The CxxH/CxxC protein from Proteiniclasticum poses a mixed chemical problem. Its site spreads aliphatic and aromatic side chains across helix, strand and loop, with acidic residues among them. A binder has to cover the greasy surface while leaving the carboxylates either solvated or paired.

Target sequence, possibly one domain of the protein: MREIYSCLEDYDLAIDDFILESQTFPVIQEDPTGTCPYCQKPSAYRLTAMPGGIVPPPQEMQDEKEIDG

The starting design is a 77-residue minibinder that meets the site with two helices: SKLSKEEREKKLLDIAKEAKSEQKPILEAIAAIDAAAKESGEISPEEVEEAKKELLKQANEIALKANKKIAEVLAMS

Predicted starting complex, target first:
């Protein structure tokens, strides 16, 4: 699980980096205790993966309904 | 005919772009509430915290929707 701190200005970059690296969209929390790695200003937000370490999700496939036995 | 890495990354970034566009006014509203509260105290501290938490919940609902779309893209690979 990875976290990224960001300020509001660099939020756009932080989301893109998070998604390309983790293949998930992060949860956003207010967290002024960190440092934005892009500009070195104090953070506004902390971005983390959803709890449980997201695995490749199951998705409805044409045959998924036949599996629920 | 599966999605290439490049096509998958483009779809992920497109999903992110839409979600970020929806989240941006929410995050700006949070900053505006903090600024207004500091200036006048017009909003009680309790109302400030509740408004910010409500806005963050809305932003994270957008994140959840984005994750469902991302999951569908990943299943195409």
């Amino acid at each position: 699980m990875r976290e990224i701190y960001s300020c509001l200005e660099d939020y756009d970059l932080a989301i893109d980096d998070f998604i390309l690296e983790s293949q998930t969209f992060p949860v956003i929390q207010e967290d002024p205790t960190g440092t934005c790695p892009y500009c070195q200003k104090p953070s506004a937000y902390r971005l983390t993966a959803m709890p449980g370490g997201i695995v490749p999700p199951p998705q409805e496939m044409q045959d998924e309904k036949e599996i629920d036995g | 005919s599966k999605l290439s890495k490049e096509e998958r990354e483009k779809k992920l970034l497109d999903i992110a772009k839409e979600a970020k566009s929806e989240q941006k006014p929410i995050l700006e509203a949070i900053a505006a509430i903090d600024a207004a509260a500091k200036e006048s105290g017009e909003i009680s501290p309790e109302e400030v915290e509740e408004a910010k938490k409500e806005l963050l919940k809305q932003a994270n609902e957008i994140a959840l929707k984005a994750n469902k779309k991302i999951a569908e893209v990943l299943a195409m690979s």

Nothing here has been tested at the bench, and all structures and effects on binding are model predictions. Mutations are always in the binder, and each mutant is made from and compared with the current lead, initially the starting design.

## Mutant 1

Ala19 to Ile in helix 1 comes with Asn67 to Asp in helix 2. Both original residues touch target Phe25, and Asn67 also hydrogen-bonds to its backbone. The pair is predicted to weaken binding. Ile19 still meets the ring, while Asp67 leaves it, keeps the backbone bond and adds contacts with target Thr24 and Met50. Crowding by isoleucine or an extra charge near an acidic target could be responsible.

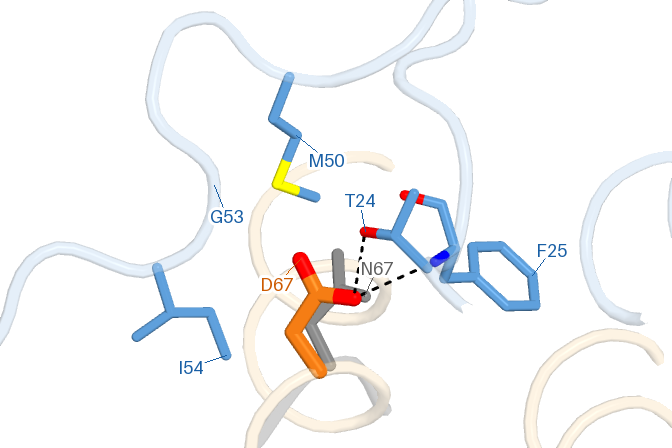
Asn67 to Asp beside target Thr24, Phe25 and Met50, with the old side chain gray, the new one orange and target residues blue. In every panel, a dashed line is a polar contact in that particular model; the discussion ignores those that don't recur across predictions.

## Mutant 2

Helix 2 takes Lys52 to Tyr and Ala66 to Leu. The lysine forms a salt bridge with target Glu30, and the alanine rests against target Phe25. Predicted affinity decreases sharply. Both replacements keep their neighbours, but tyrosine cannot pair with the charge, and binder Lys20 also loses its bridge to target Asp12. Lost ion pairs and bulk beside the ring are both plausible costs.

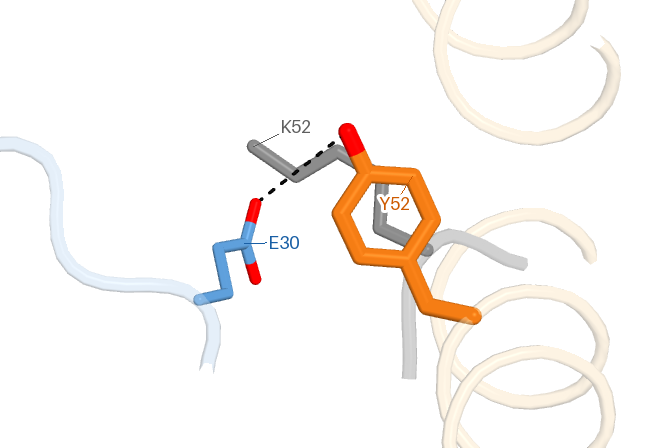
Lys52 to Tyr beside target Glu30.

## Mutant 3

The mutations are Leu12 to Glu, Ala66 to Arg and Leu74 to Trp. Leu12 touches target Ile19 and Gln23, Ala66 target Phe25, and Leu74 target Gln23. This mutant is far inferior by the score. Arg66 and Trp74 retain their partners, Glu12 keeps only target Ile19, and binder Gln23 loses its hydrogen bond to target Tyr11. Placing charges against nonpolar side chains probably carries a desolvation penalty.

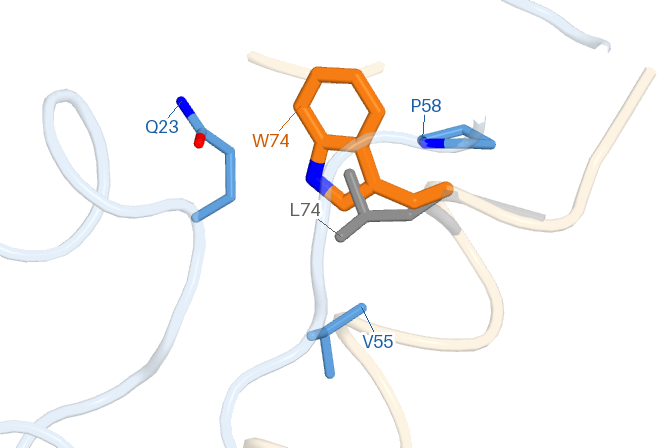
Leu74 to Trp near target Gln23, Val55 and Pro58, with the old binder overlaid on the new pose.

## Mutant 4

Ala19 to Val, Leu27 to Met and Glu72 to Gly come together. Ala19 adjoins target Phe25, Leu27 lies among target Leu8, Tyr11 and Tyr45, and Glu72 has no lasting partner. The set is predicted to impair binding. Met27 exchanges target Leu8 for Ile28, and the other contacts hold. The cost may lie partly within the binder, since valine and glycine favor helices less than the residues they replace.

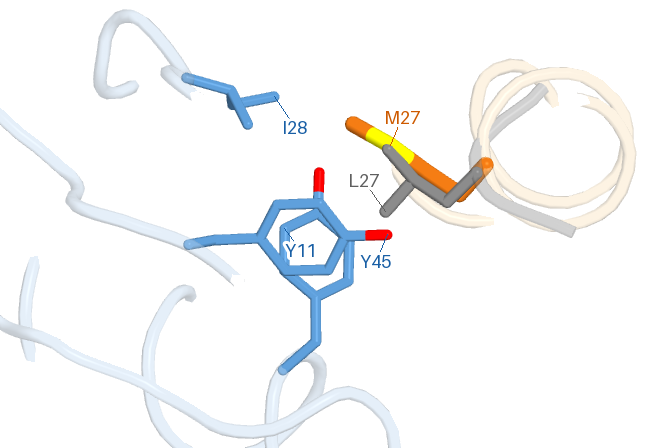
Leu27 to Met among target Tyr11, Ile28 and Tyr45, with the old binder overlaid on the new pose.

## Mutant 5

Ala19 to Ile, Ala63 to Lys and Ala66 to Val all replace methyl groups that surround target Phe25. Predicted affinity decreases greatly. Each new side chain still reaches the ring, and Lys63 extends to target Pro26 and Val27, but binder Leu64 loses target Met50. The alanines likely leave a hollow for the phenylalanine that larger residues partly fill.

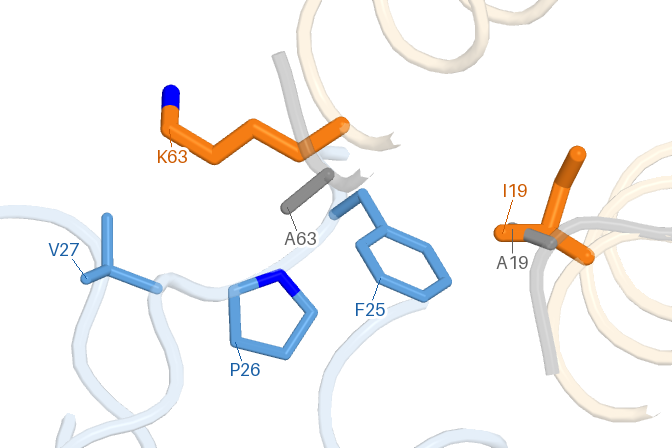
Ala63 to Lys and Ala19 to Ile around target Phe25, Pro26 and Val27.

## Mutant 6

Helix 1 receives Ala16 to Trp and Leu27 to Trp. Ala16 only grazes target Ile15, Asp16, Ile19 and Phe25, while Leu27 contacts target Leu8, Tyr11 and Tyr45. The combination is predicted to be deleterious. Trp16 reaches target Ile19 and Gln23, and Trp27 covers target Tyr11, Ile15, Ile28 and Tyr45. However, the binder shifts, and its Glu9, Leu12 and Leu13 each lose a contact, suggesting that the indoles wedge the helix away.

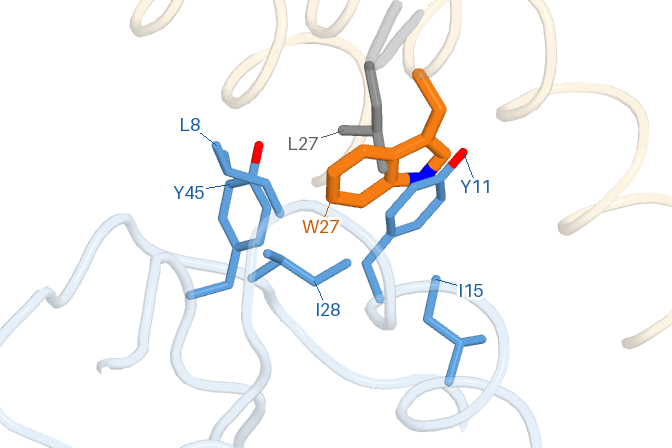
Leu27 to Trp among target Leu8, Tyr11, Ile15, Ile28 and Tyr45.

## Mutant 7

Leu13 to Tyr alters a contact with target Asp16 and Leu20, and Ile70 to Thr alters one with target Thr24 and Phe25. The result is inferior by the score. Tyr13 finds no stable partner, Thr70 merely brushes target Gln23, and binder Glu9, Leu12 and Lys20 also lose interactions. The original aliphatic residues probably help seat both helices.

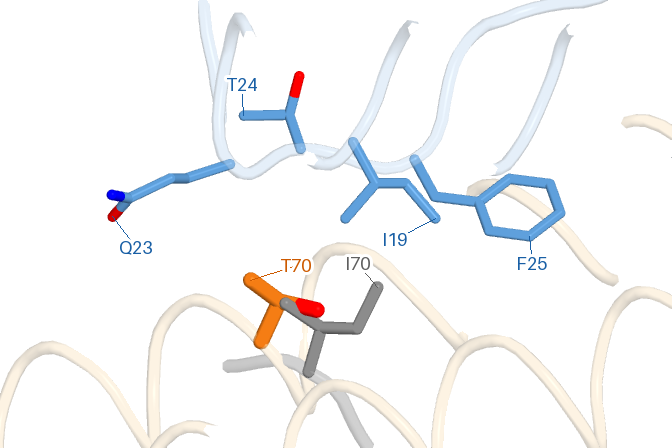
Ile70 to Thr near target Ile19, Gln23, Thr24 and Phe25.

## Mutant 8

This mutant combines Glu9 to Met, Leu64 to Phe and Leu74 to Ser, at positions touching target Leu20, Met50 and Gln23 respectively. Predicted affinity is essentially unchanged. Met9 keeps target Leu20 and adds Gln23, Phe64 stays against target Met50, and Ser74 disengages. These positions appear tolerant, although a gain and a loss could be cancelling. The mutations are not kept.

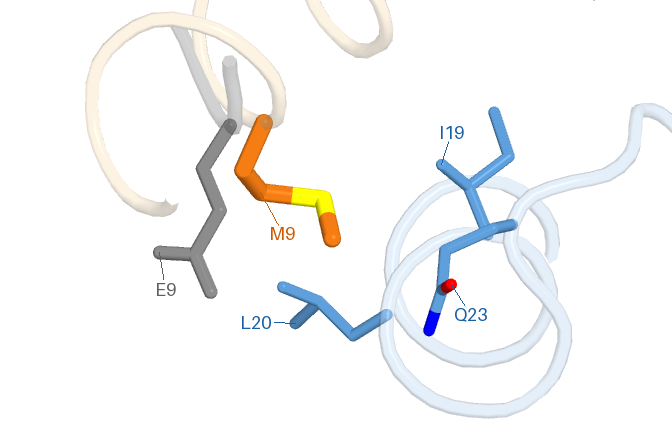
Glu9 to Met beside target Ile19, Leu20 and Gln23.

## Mutant 9

Ala16 to Met is paired with Leu56 to Phe. Ala16 lightly touches the target helix, and Leu56 lies against target Glu30. Together they are predicted to weaken binding. Met16 meets target Ile19, and Phe56 spreads over target Ile28, Gln29, Glu30 and Tyr45. Yet binder Glu9, Leu12 and Leu13 lose the same contacts as with Trp16, so bulk at position 16 may lift this end of helix 1.

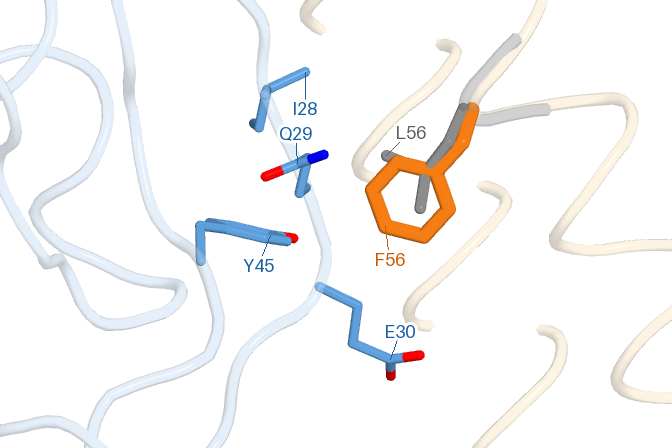
Leu56 to Phe beside target Ile28, Gln29, Glu30 and Tyr45, with the old binder overlaid on the new pose.

## Mutant 10

Leu64 to His changes a neighbour of target Met50, and Glu72 to Asp shortens a side chain outside the interface. The pair is predicted to be neutral, and the current lead stands. His64 still touches target Met50, and Asp72 remains unengaged. With leucine, phenylalanine and histidine all accommodated, position 64 seems undemanding.

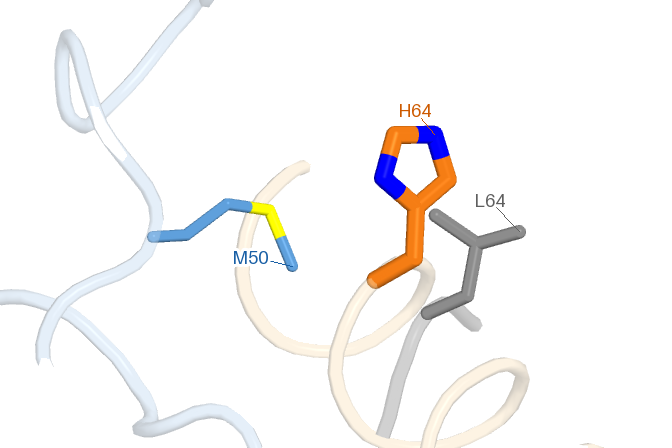
Leu64 to His beside target Met50.

## Mutant 11

Three leucines change: Leu12 to Ile near target Ile19 and Gln23, Leu27 to Gln among target Leu8, Tyr11 and Tyr45, and Leu74 to Met beside target Gln23. Predicted affinity decreases. Gln27 hydrogen-bonds to both tyrosines, but Ile12 scarcely reaches its partners, Met74 detaches, and binder Glu9 and Leu13 lose their packing. The new polar bonds apparently do not repay the lost nonpolar contact.

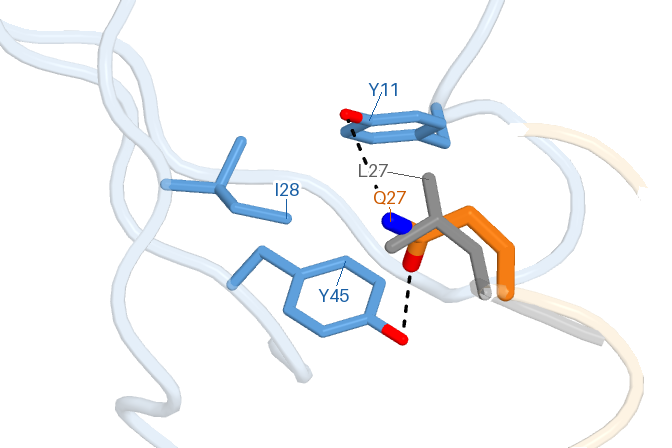
Leu27 to Gln among target Tyr11, Ile28 and Tyr45, with the old binder overlaid on the new pose.

## Mutant 12

Glu9 to Asp accompanies Lys20 to Trp. Glu9 touches target Leu20, while Lys20 forms salt bridges with target Asp12 and Asp16, bonds to the backbone of the former and touches target Ile15. The pair is predicted to strengthen binding and becomes the current lead. Asp9 keeps its partner, and Trp20 lies against target Tyr11 and Asp12. Binder Ala16, Gln23 and Leu56 gain packing with target Ile19, Tyr11 and Ile28 respectively. Closer nonpolar contact may outweigh the lysine's bridges, though neither mutation is tested alone.

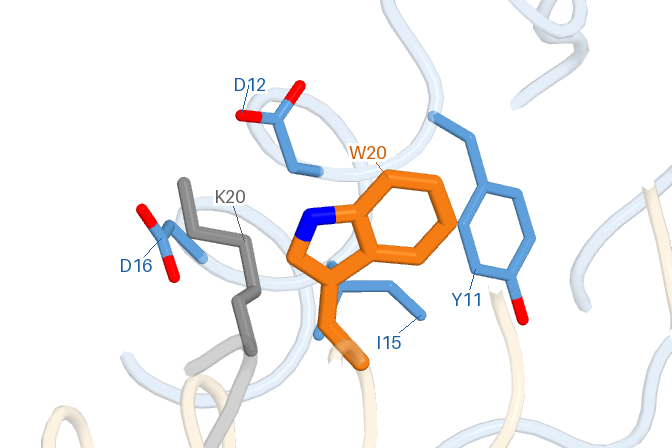
Lys20 to Trp beside target Tyr11, Asp12, Ile15 and Asp16.

## Mutant 13

The mutations are Leu13 to Met and Asp34 to Pro. Leu13 contacts target Asp16 and Leu20, and Asp34 sits near the like charge of target Glu30. They are predicted to impair binding severely. Met13 keeps both partners and Pro34 has none, while binder Ala16 loses target Ile19 and binder Leu56 loses target Glu30. Proline, lacking a backbone amide hydrogen, probably disrupts helix 1 enough to cancel any relief from repulsion.

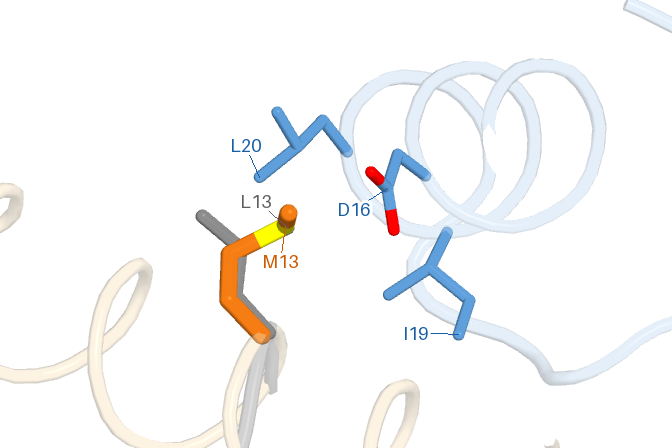
Leu13 to Met beside target Asp16, Ile19 and Leu20.

## Mutant 14

Leu12 to Met, Asn60 to Glu and Ala71 to Leu are combined. Leu12 touches target Ile19, Asn60 hydrogen-bonds to the backbone of target Ile28, and Ala71 has no regular partner. A large decrease in predicted affinity follows. Met12 adds target Gln23 and Leu71 skims target Ile54 and Val55, but Glu60 loses contact. Trading a backbone bond for an unpaired carboxylate is a likely cause.

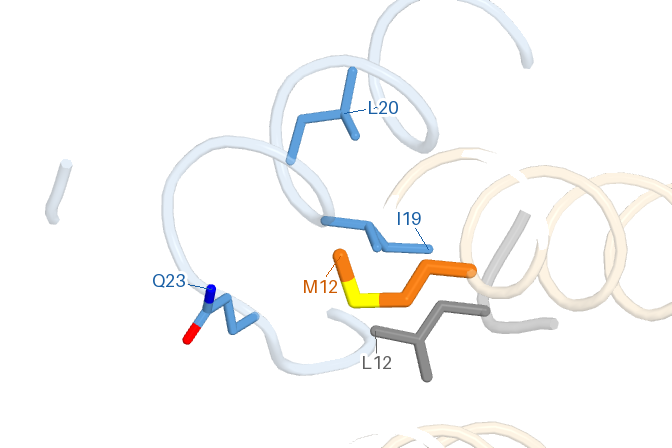
Leu12 to Met beside target Ile19, Leu20 and Gln23.

## Mutant 15

Here the changes are Leu13 to Ala, Lys52 to Met and Ala59 to Gly. Leu13 meets target Asp16 and Leu20, Lys52 pairs with target Glu30, and Ala59 touches target Ile28. The set is predicted to be strongly deleterious. The binder cannot be placed reliably, so contacts offer no explanation. Reduced hydrophobic surface, a missing charge and a more flexible helix could all contribute.

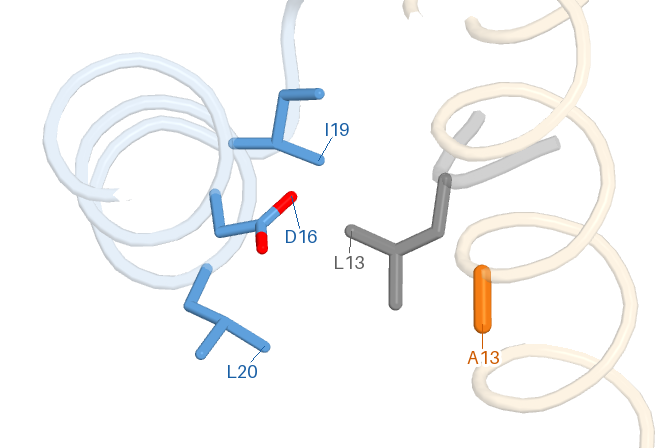
Leu13 to Ala with target Asp16, Ile19 and Leu20.

## Mutant 16

Helix 1 takes Lys17 to Arg, Trp20 to Ala and Gln23 to Thr. Lys17 has no lasting contact, Trp20 lies against target Tyr11 and Asp12, and binder Gln23 touches target Phe25 and hydrogen-bonds to target Tyr11. Predicted affinity increases, making this the current lead. Arg17 bridges to target Asp16, Ala20 meets target Ile15, and Thr23 keeps the tyrosine bond while reaching target Ile28. The new ion pair and a compact fit may share the credit, and tryptophan is evidently dispensable in this setting.

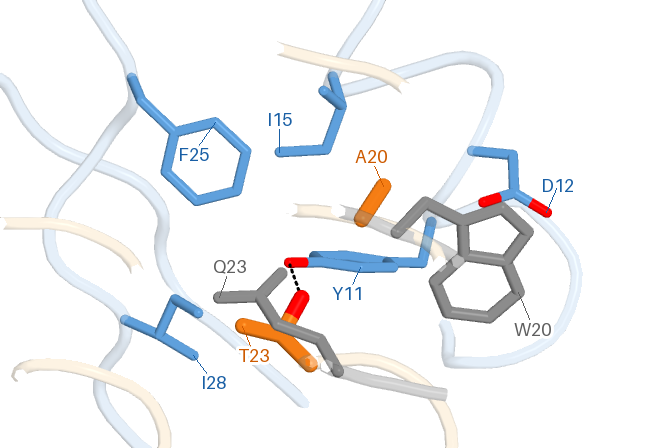
Gln23 to Thr and Trp20 to Ala near target Tyr11, Asp12, Ile15, Phe25 and Ile28.

## Mutant 17

Ile30 to Val comes with Ala63 to Ser. Ile30 grazes target Glu30 and Tyr45, and Ala63 borders target Phe25. The mutant is about level by the score and is not carried forward. Val30 settles against target Tyr45, and Ser63 keeps the ring contact while bonding to the backbone of target Phe25 and Pro26. Packing lost at binder Leu56, Leu64 and Ala71 may offset these gains.

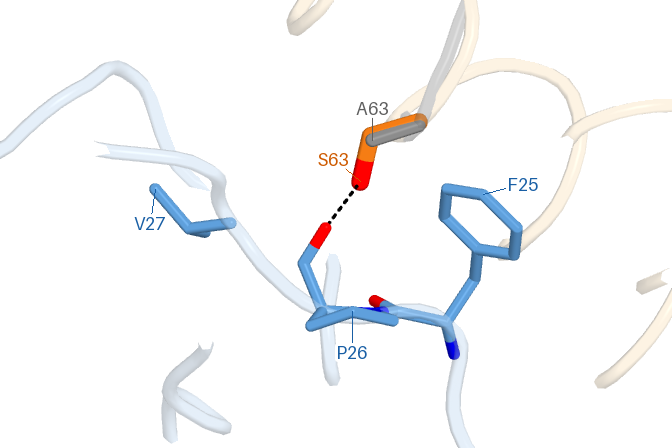
Ala63 to Ser beside target Phe25, Pro26 and Val27, with the old binder overlaid on the new pose.

## Mutant 18

Arg17 to Trp, Ala59 to Val and Ala66 to Glu are made together. Arg17 pairs with target Asp16, Ala59 lightly touches target Ile28, and Ala66 adjoins target Phe25. They are predicted to weaken binding greatly. Trp17 and Glu66 hardly reach those partners, Val59 has none, and binder Leu12, Leu13 and Thr23 lose contacts. The broken salt bridge and a carboxylate beside the ring are the likeliest costs.

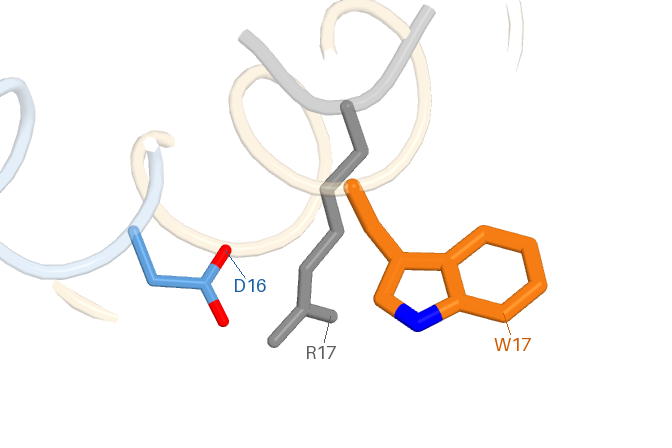
Arg17 to Trp beside target Asp16.

## The resulting design

Mutant 16 is the best design, far superior to the start by the score and with a confidently predicted interface. Relative to the start, it carries Glu9 to Asp, Lys17 to Arg, Lys20 to Ala and Gln23 to Thr.

Final sequence: SKLSKEERDKKLLDIAREAASETKPILEAIAAIDAAAKESGEISPEEVEEAKKELLKQANEIALKANKKIAEVLAMS

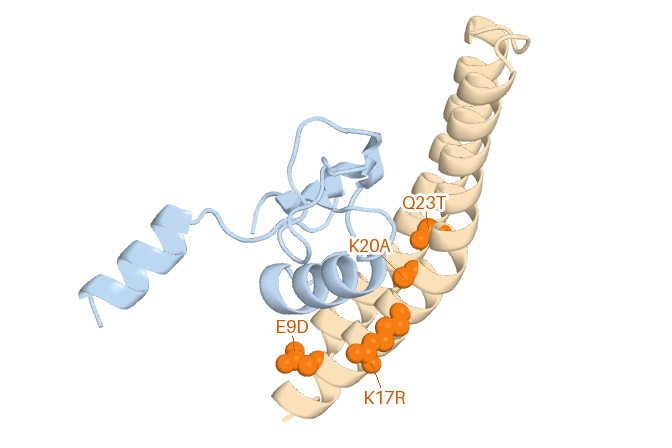
The final complex, with the target pale blue, the binder pale orange and side chains that differ from the start as orange spheres.

## What the target favors

Every mutant carries several mutations, so preferences at single positions are inferences. Around target Phe25, the predictions favor small residues: alanine at binder positions 19 and 66, and alanine or serine at 63. They favor aliphatic packing from binder Leu12, Leu13 and Ile70 near target Ile19 and Leu20, with a small Ala16 alongside, and from binder Leu27 against target Tyr11, Ile28 and Tyr45.

The favored polar residues have specific partners. Binder Arg17, Lys24 and Lys52 pair with target Asp16, Asp12 and Glu30 respectively. Binder Thr23 hydrogen-bonds to target Tyr11, and binder Asn60 and Asn67 to the backbone of target Ile28 and Phe25. Binder positions 9 and 64 appear permissive, and position 20 accepts tryptophan or alanine in the combinations tried.

The predictions disfavor bulk or charge around target Phe25, large residues at binder position 16, proline or glycine within the helices, and added contacts that come at the expense of the existing packing along helix 1.